Researcher: The target is a probable nicotinate-nucleotide adenylyltransferase from Planctomycetota.

Target sequence: MCRCDVRFAKEIALATIPAKESKTAKESKLMRIGLFGGSFDPVHLGHLWIAEAARETLSLDQVRWIPTATSPLKPAGAVASSEDRLEMLQQALADNPSYELDDREIRRGEVSYTVDTVAELMQEMPDAQFFMIIGSDSLATFPLWHQPQRLLELITPAVVQRGGEGAIDFSVLQDLVDRERIAAIASHVIAMPVIELSSSELRERVQQGRSIRYRTPSGVEAVIQRRGLYRHPASSSYSPIASPDDASADRSPKH

Starting binder: ESSLTPEEMARELQAEAAKQGSETLEALAKGVEDGEDILPEEELKGASKEEVAFLFELMRRRNS

The two are predicted to dock like this:
């Protein structure tokens, strides 16, 4: 009896796969992932507010935080080391299971182009939908990015509009994608109030001995204190904060 | 109208960086000299309208 044909067994195995396509189970499998890049030097509550607004507005399953490596193109780039920035992010993200820290650009160590980082993520998660969380200033320069048309095939920009900003000009994309795609991108704006926090202001406050309490999570503040971060101009030899050299009237990072 | 070579681009970036006093354009010129692709997005953060306008024209000439 040749009833157990190899072709028959293959067809049976293939037929059993569709059972995974039950209406409810299929619909719950698509991942919506926000990509949030930056130097995070340090990470602060403004960053966390933006990420949470994106998660809510776009119904994201995950927000991946992707810190940049220190760029050799700007010697005064990140002030804190990559290791310290990663430790601060670990502290800032600890309480939200939807947030993931992705250190691939730091591990790469070279200039990173966003399209390359996203291409790697697509290879790892081919069924995910990616939303790139960017500010309106980044949108304005998007045509200058590396391979911007290819990047738009891989992600949907999710533009943050802060209070006090004028209307976002999506026509900057008109030579990269069609009008229907532009309208879709414009439908993913993340509305935010005025955010009066910046990493540079926090670094300046630490250098001046001023409080950063409630400008960043307490775990991040603890890392800054423990590691002695931001107490000196970025490029200078170690000097006490109360150094007479402060009388030179240049409080900018020395490099 | 011919495409710019990397060397021509670096020279134009350096000249404009000096004219504008731009650390951003200076960093980009160094990247081009070192053989990097021209515009890492992180280097564009905080760029002025003047810097951005110059970069748009430079990229148009490179791609022509």
């Amino acid at each position: 009896m040749c009833r157990c044909d190899v072709r028959f067994a293959k067809e049976i195995a293939l037929a059993t796969i569709p059972a995974k396509e039950s209406k409810t189970a299929k619909e719950s499998k698509l991942m919506r992932i926000g990509l949030f890049g930056g130097s995070f030097d340090p990470v602060h509550l403004g960053h966390l507010w933006i990420a949470e607004a994106a998660r809510e507005t776009l119904s994201l399953d995950q927000v991946r935080w992707i810190p940049t490596a220190t760029s050799p193109l700007k010697p005064a780039g990140a002030v804190a080391s990559s290791e310290d920035r990663l430790e601060m992010l670990q502290q800032a993200l600890a309480d939200n299971p939807s947030y993931e820290l992705d250190d691939r650009e730091i591990r790469r160590g070279e200039v990173s182009y966003t399209v390359d980082t996203v291409a790697e993520l697509m290879q790892e998660m081919p069924d995910a939908q990616f939303f790139m969380i960017i500010g309106s200033d980044s949108l304005a320069t998007f045509p200058l990015w590396h391979q911007p048309q290819r990047l738009l095939e891989l992600i949907t920009p999710a533009v943050v509009q802060r209070g006090g900003e004028g209307a976002i000009d999506f026509s900057v994309l008109q030579d990269l994608v069609d009008r229907e795609r532009i309208a879709a991108i414009a439908s993913h704006v993340i509305a935010m109030p005025v955010i009066e926090l910046s990493s540079s202001e926090l670094r300046e406050r630490v250098q001046q001995g001023r409080s950063i309490r409630y400008r960043t999570p307490s775990g991040v503040e603890a890392v800054i204190q423990r590691r002695g971060l931001y107490r000196h101009p970025a490029s200078s030899s170690y000097s006490p904060i109360a150094s007479p050299d402060d009388a030179s009237a240049d409080r900018s990072p020395k490099h | 109208e011919s495409s710019l070579t990397p060397e021509e681009m670096a020279r134009e970036l350096q000249a404009e960086a000096a004219k504008q006093g731009s650390e951003t354009l200076e960093a980009l010129a160094k990247g081009v000299e070192d053989g990097e692709d021209i515009l890492p997005e992180e280097e564009l953060k905080g760029a002025s309208k003047e810097e951005v306008a110059f970069l748009f024209e430079l990229m148009r000439r490179r791609n022509s």

Modeller: The structures and binding outcomes here are all predictions, with no measured affinities behind them.

Researcher: The first round is T24Q, in the binder's second helix, where threonine grazes the target's K74. What happens?

Modeller: Predicted affinity falls. Glutamine also only grazes K74, while the binder's E41 loses a hydrogen bond to the backbone of target H146. That indirect loss may contribute. The starting design remains the parent, the best so far, on which each mutation is made.

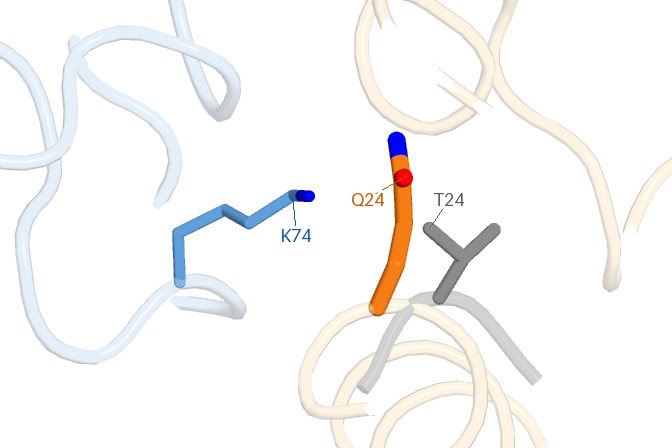
T24Q beside target K74, with the old side chain gray, the new one orange and target residues blue. These views use one predicted model apiece and draw its polar contacts as dashes; the discussion ignores those that don't recur across predictions.

Researcher: What about I38A? This loop isoleucine makes only light contact with target Y113.

Modeller: Predicted affinity rises, and I38A joins the parent. A38 hydrogen-bonds to Y113 through its backbone and rests against target H146. The binder's D37 gives up its backbone bond and packing there, while its E36 gains a hydrogen bond to Y113. A smaller side chain probably lets the loop settle differently.

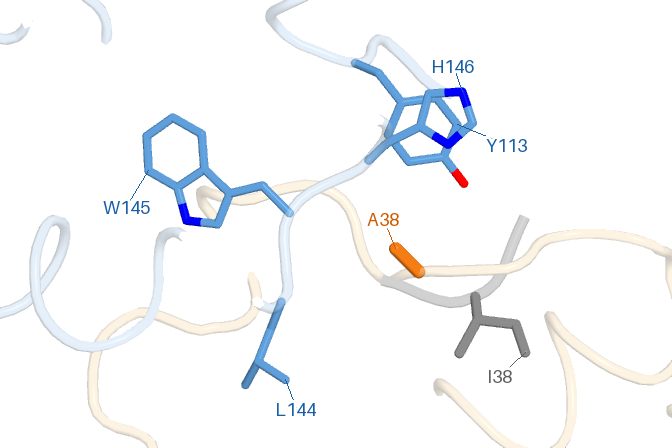
I38A with target Y113, L144, W145 and H146.

Researcher: In the binder's third helix, L55 lies against target L144. How does L55D fare?

Modeller: Predicted affinity falls sharply, and the binder has no reliable placement on the target. A charged carboxylate is probably too costly to bury against leucine, and aspartate may also weaken the helix.

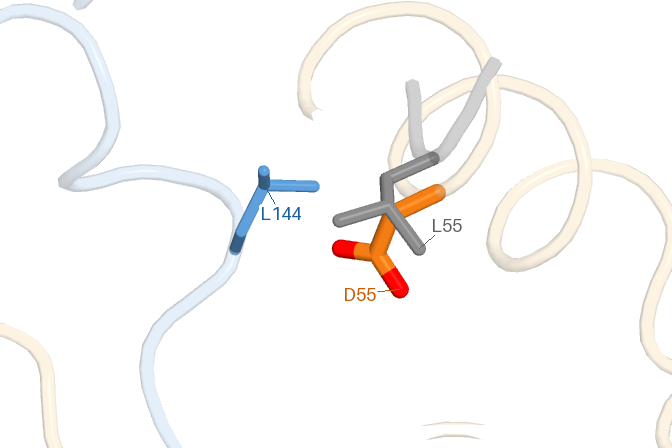
L55D, laid onto the parent's pose, with target L144.

Researcher: And K45M, replacing a loop lysine that brushes target G37 and S138?

Modeller: That makes predicted affinity fall. Methionine merely skims target D137 and S138. Elsewhere the changes are mixed: the binder's E41 regains its bond to target H146, for example, but its D37 loses one. No single contact explains the result.

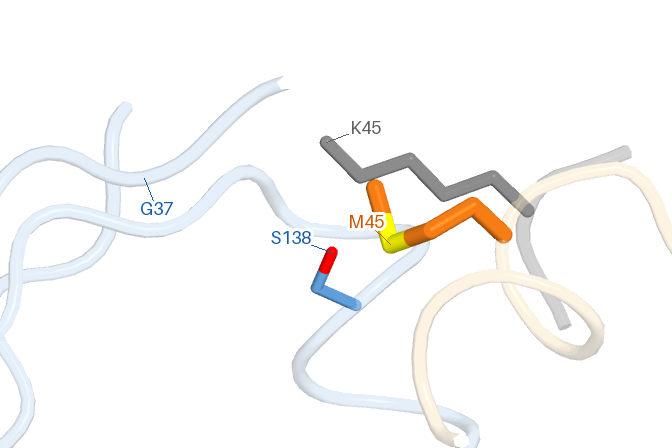
K45M with target G37 and S138.

Researcher: The binder's loop residue E43 hydrogen-bonds to target S71 and lies against both it and K74. What does E43Q do?

Modeller: Predicted affinity falls. Glutamine keeps the hydrogen bond and the K74 contact, but the binder shifts. Since the two side chains are similar in shape, the negative charge beside the target's lysine probably matters.

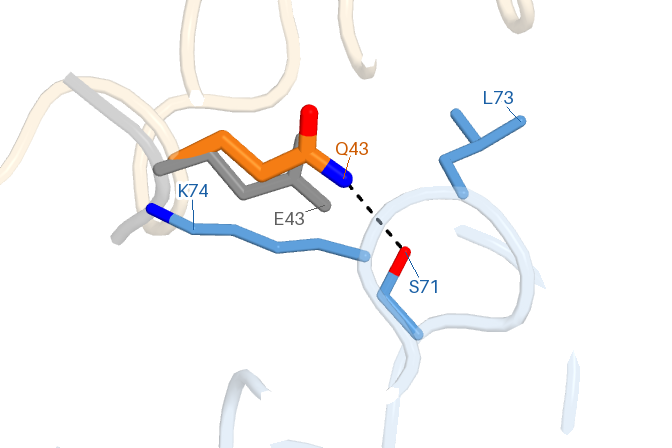
E43Q with target S71, L73 and K74.

Researcher: Back in the second helix, A27 sits against target K74. What follows from A27K?

Modeller: A large fall in predicted affinity. The new lysine finds no stable contact, and the binder's E43 loses its bond to target S71. A long, positive side chain may both crowd this spot and repel K74.

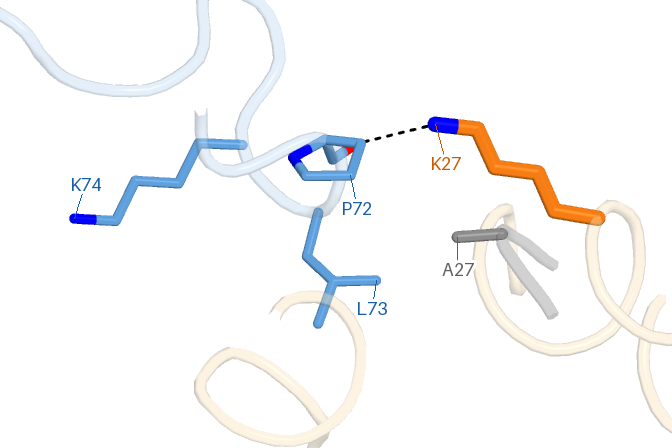
A27K with target P72, L73 and K74.

Researcher: S22D changes a loop serine with no consistent target contact. How does it come out?

Modeller: Predicted affinity falls steeply, with no dependable bound arrangement. The contacts don't explain this. Serine might support the binder's own fold just before the second helix, but that is conjecture.

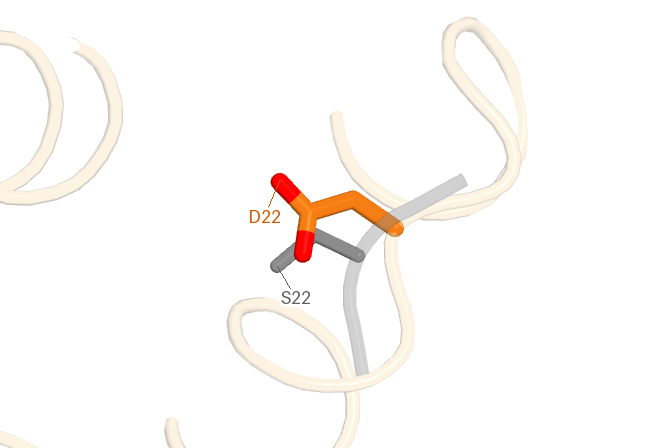
S22D, laid onto the parent's pose, with no target residue close enough to draw.

Researcher: The binder's loop residue E36 hydrogen-bonds to target Y113. What about E36Q?

Modeller: Predicted affinity holds about level, so the parent stays. Glutamine trades that bond for contact with target V111. Among other changes, the binder's E43 forms a salt bridge with target K74 and its D37 loses the bond to H146. Either the original bond matters little or the gains offset it.

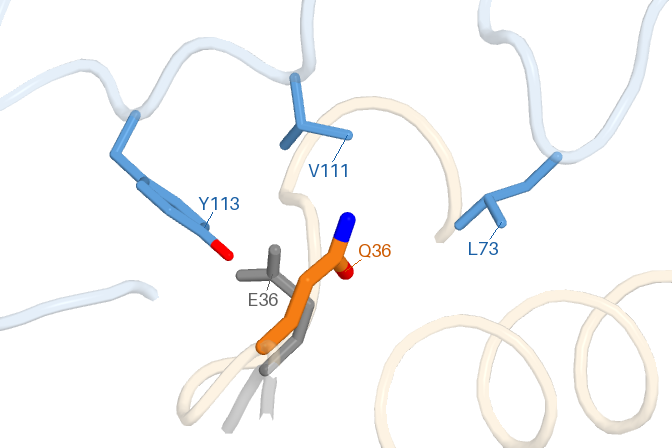
E36Q with target L73, V111 and Y113.

Researcher: How about L55V, shortening the leucine that meets target L144?

Modeller: There is little change in predicted affinity, and leucine stays. Valine still reaches L144, though the binder shifts, bringing its A27 and K30 against target L73 and its P40 away from V111. Alongside the aspartate result, this suggests nonpolar character matters more here than exact size.

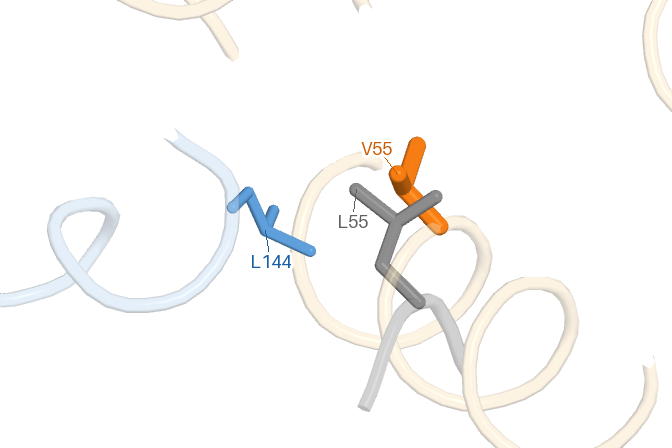
L55V with target L144.

Researcher: E36Y puts an aromatic ring in place of the glutamate bonded to target Y113. What is the result?

Modeller: Predicted affinity rises, and the parent now carries E36Y with I38A. Tyrosine drops the hydrogen bond and lies across target L73 and V111. Glutamine contacted only V111, so the ring's broader cover of these nonpolar residues is the likely advantage.

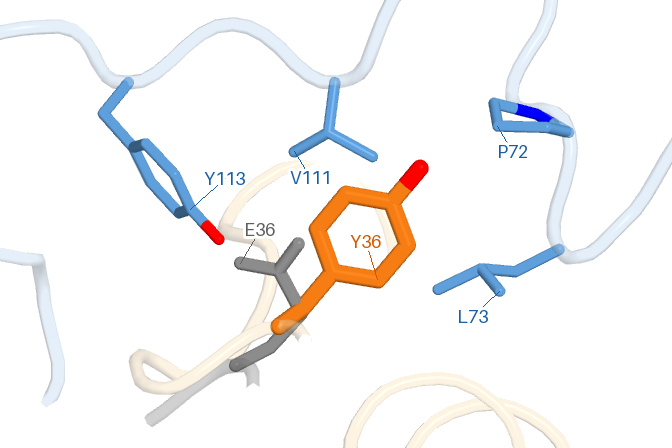
E36Y with target P72, L73, V111 and Y113.

Researcher: The binder's loop residue E41 hydrogen-bonds to both the side chain and backbone of target T114, and touches Y113 and W145. What does E41I give?

Modeller: A fall in predicted affinity. Isoleucine contacts target L144 and W145 but cannot make those bonds. The binder shifts, its E42 takes over the bond to the T114 backbone, and its L55 leaves L144. That rearrangement suggests the site needs a hydrogen-bond acceptor, which position 41 supplies better.

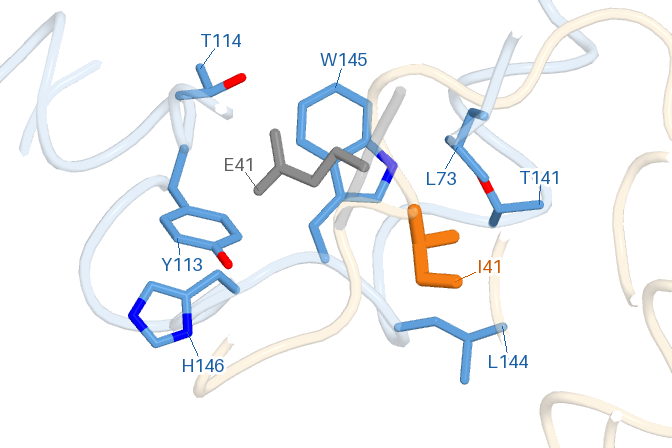
E41I with target L73, Y113, T114, T141, L144, W145 and H146.

Researcher: L39, in the same loop, only skims target Y113 and L144. And L39F?

Modeller: With phenylalanine, predicted affinity rises, so L39F is carried forward. The ring is just as marginal against those residues, but the binder's K30 gains contact with target L73. The effect may be indirect, perhaps through better support for the loop.

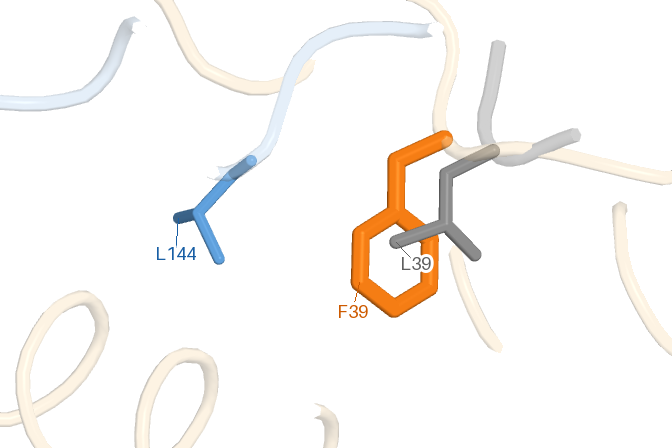
L39F with target L144.

Researcher: D34R reverses a charge in the second helix, where aspartate just reaches target L73. Does it matter?

Modeller: Predicted affinity is essentially unchanged, and the parent keeps aspartate. Arginine settles against L73 while the binder's K30 loses that contact, so one seems simply to replace the other.

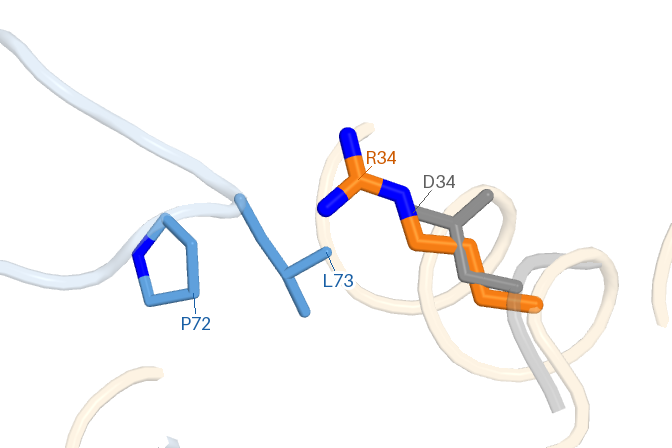
D34R with target P72 and L73.

Researcher: The binder's A38 has its backbone bond to target Y113 and nestles against Y113 and H146. What happens with A38E?

Modeller: Predicted affinity falls. Glutamate retains the backbone bond and the H146 contact but no longer packs against Y113. Alanine outperforms both isoleucine and glutamate here, which suggests that a small side chain fits best.

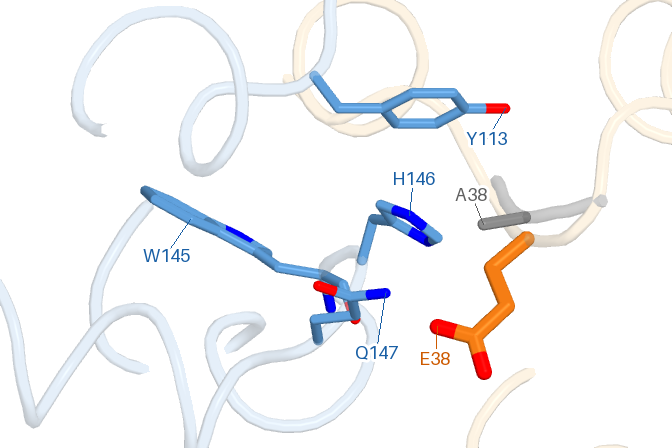
A38E with target Y113, W145, H146 and Q147.

Researcher: In the third helix, V52 rests on target T141. What about V52I?

Modeller: Predicted affinity stays about the same, and valine remains. Isoleucine makes the same contact, so its extra carbon apparently fits without adding anything useful.

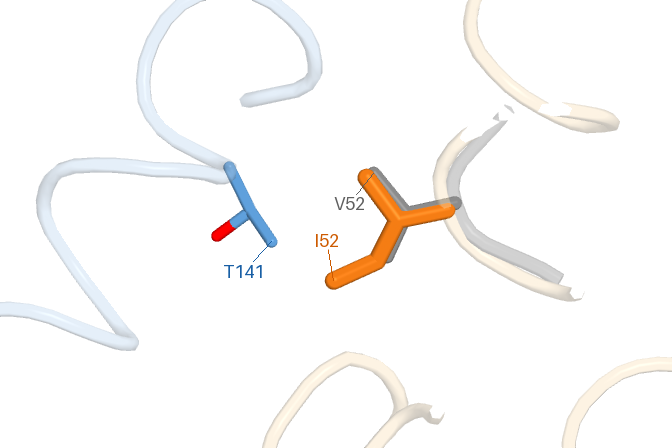
V52I with target T141.

Researcher: E42F replaces a loop glutamate that lies against target T68. How does that go?

Modeller: Predicted affinity falls. Phenylalanine contacts target S71 instead of T68. A large nonpolar ring probably suits these small hydroxyl-bearing residues less well than glutamate does.

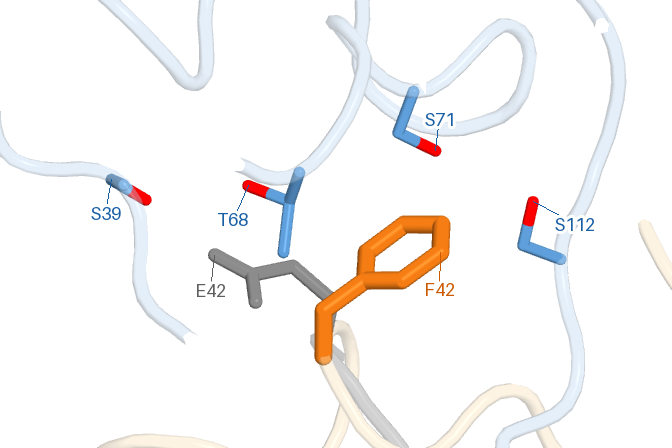
E42F with target S39, T68, S71 and S112.

Researcher: The binder's K30, in the second helix, leans on target L73. What does K30W do?

Modeller: It brings a fall in predicted affinity. Tryptophan leaves L73 and contacts P253, near the target's C-terminus. The bulky ring may fit poorly where the flexible lysine lies, and the new contact apparently doesn't compensate.

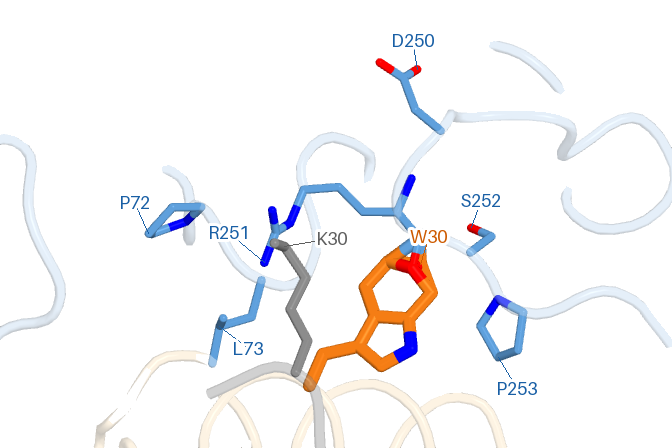
K30W with target P72, L73, D250, R251, S252 and P253.

Researcher: And K30R, at that same lysine against target L73?

Modeller: Predicted affinity hardly moves, so lysine stays. Arginine keeps the L73 contact, probably because it also offers a long, flexible stem with a charged tip that can face water.

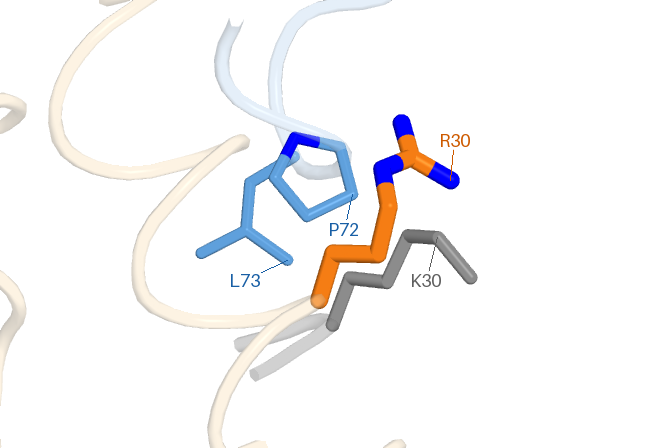
K30R with target P72 and L73.

Researcher: Which design is best overall?

Modeller: The parent carrying I38A, E36Y and L39F. Its predicted affinity is far above that of the starting design, and its interface is modelled with confidence.

Final binder: ESSLTPEEMARELQAEAAKQGSETLEALAKGVEDGYDAFPEEELKGASKEEVAFLFELMRRRNS

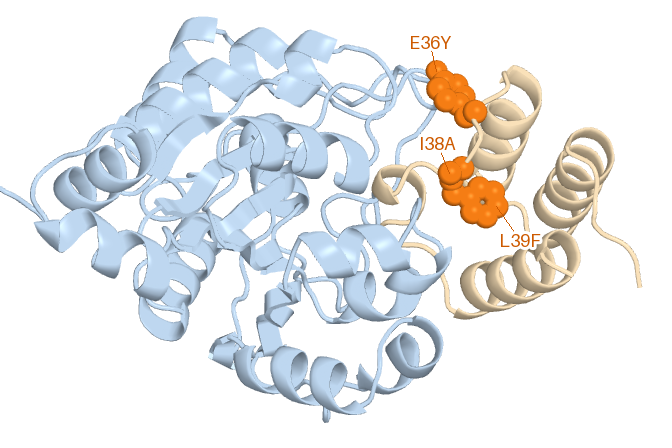
The final complex, with the target pale blue, the binder pale orange and the side chains that differ from the start as orange spheres.

Researcher: What does this target want from a binder?

Modeller: The predictions favor a loop that makes polar contacts between two nonpolar patches. In that loop, the binder's E41 hydrogen-bonds to target T114 and the H146 backbone, while its E43 bonds to target S71 and pairs with K74. Both positions favor glutamate, as does 42, beside target T68. Position 38 favors a small residue whose backbone can reach target Y113, and 39 prefers phenylalanine to leucine, perhaps indirectly.

On one side, the binder's Y36 and P40 cover target L73 and V111, helped at L73 by a small A27 and a lysine or arginine at 30. On the other, the binder's L44, L55, F56 and M59 surround target L144, and its V52 meets target T141. Modest nonpolar swaps are tolerated at 52 and 55, while 44, 56 and 59 are untested.

The predictions most strongly disfavor aspartate at binder position 55, lysine at 27 and, despite its lack of target contact, aspartate at 22. They also argue against removing the charge at 41 or 43, placing large rings at 30 or 42, and using glutamine at 24 or methionine at 45.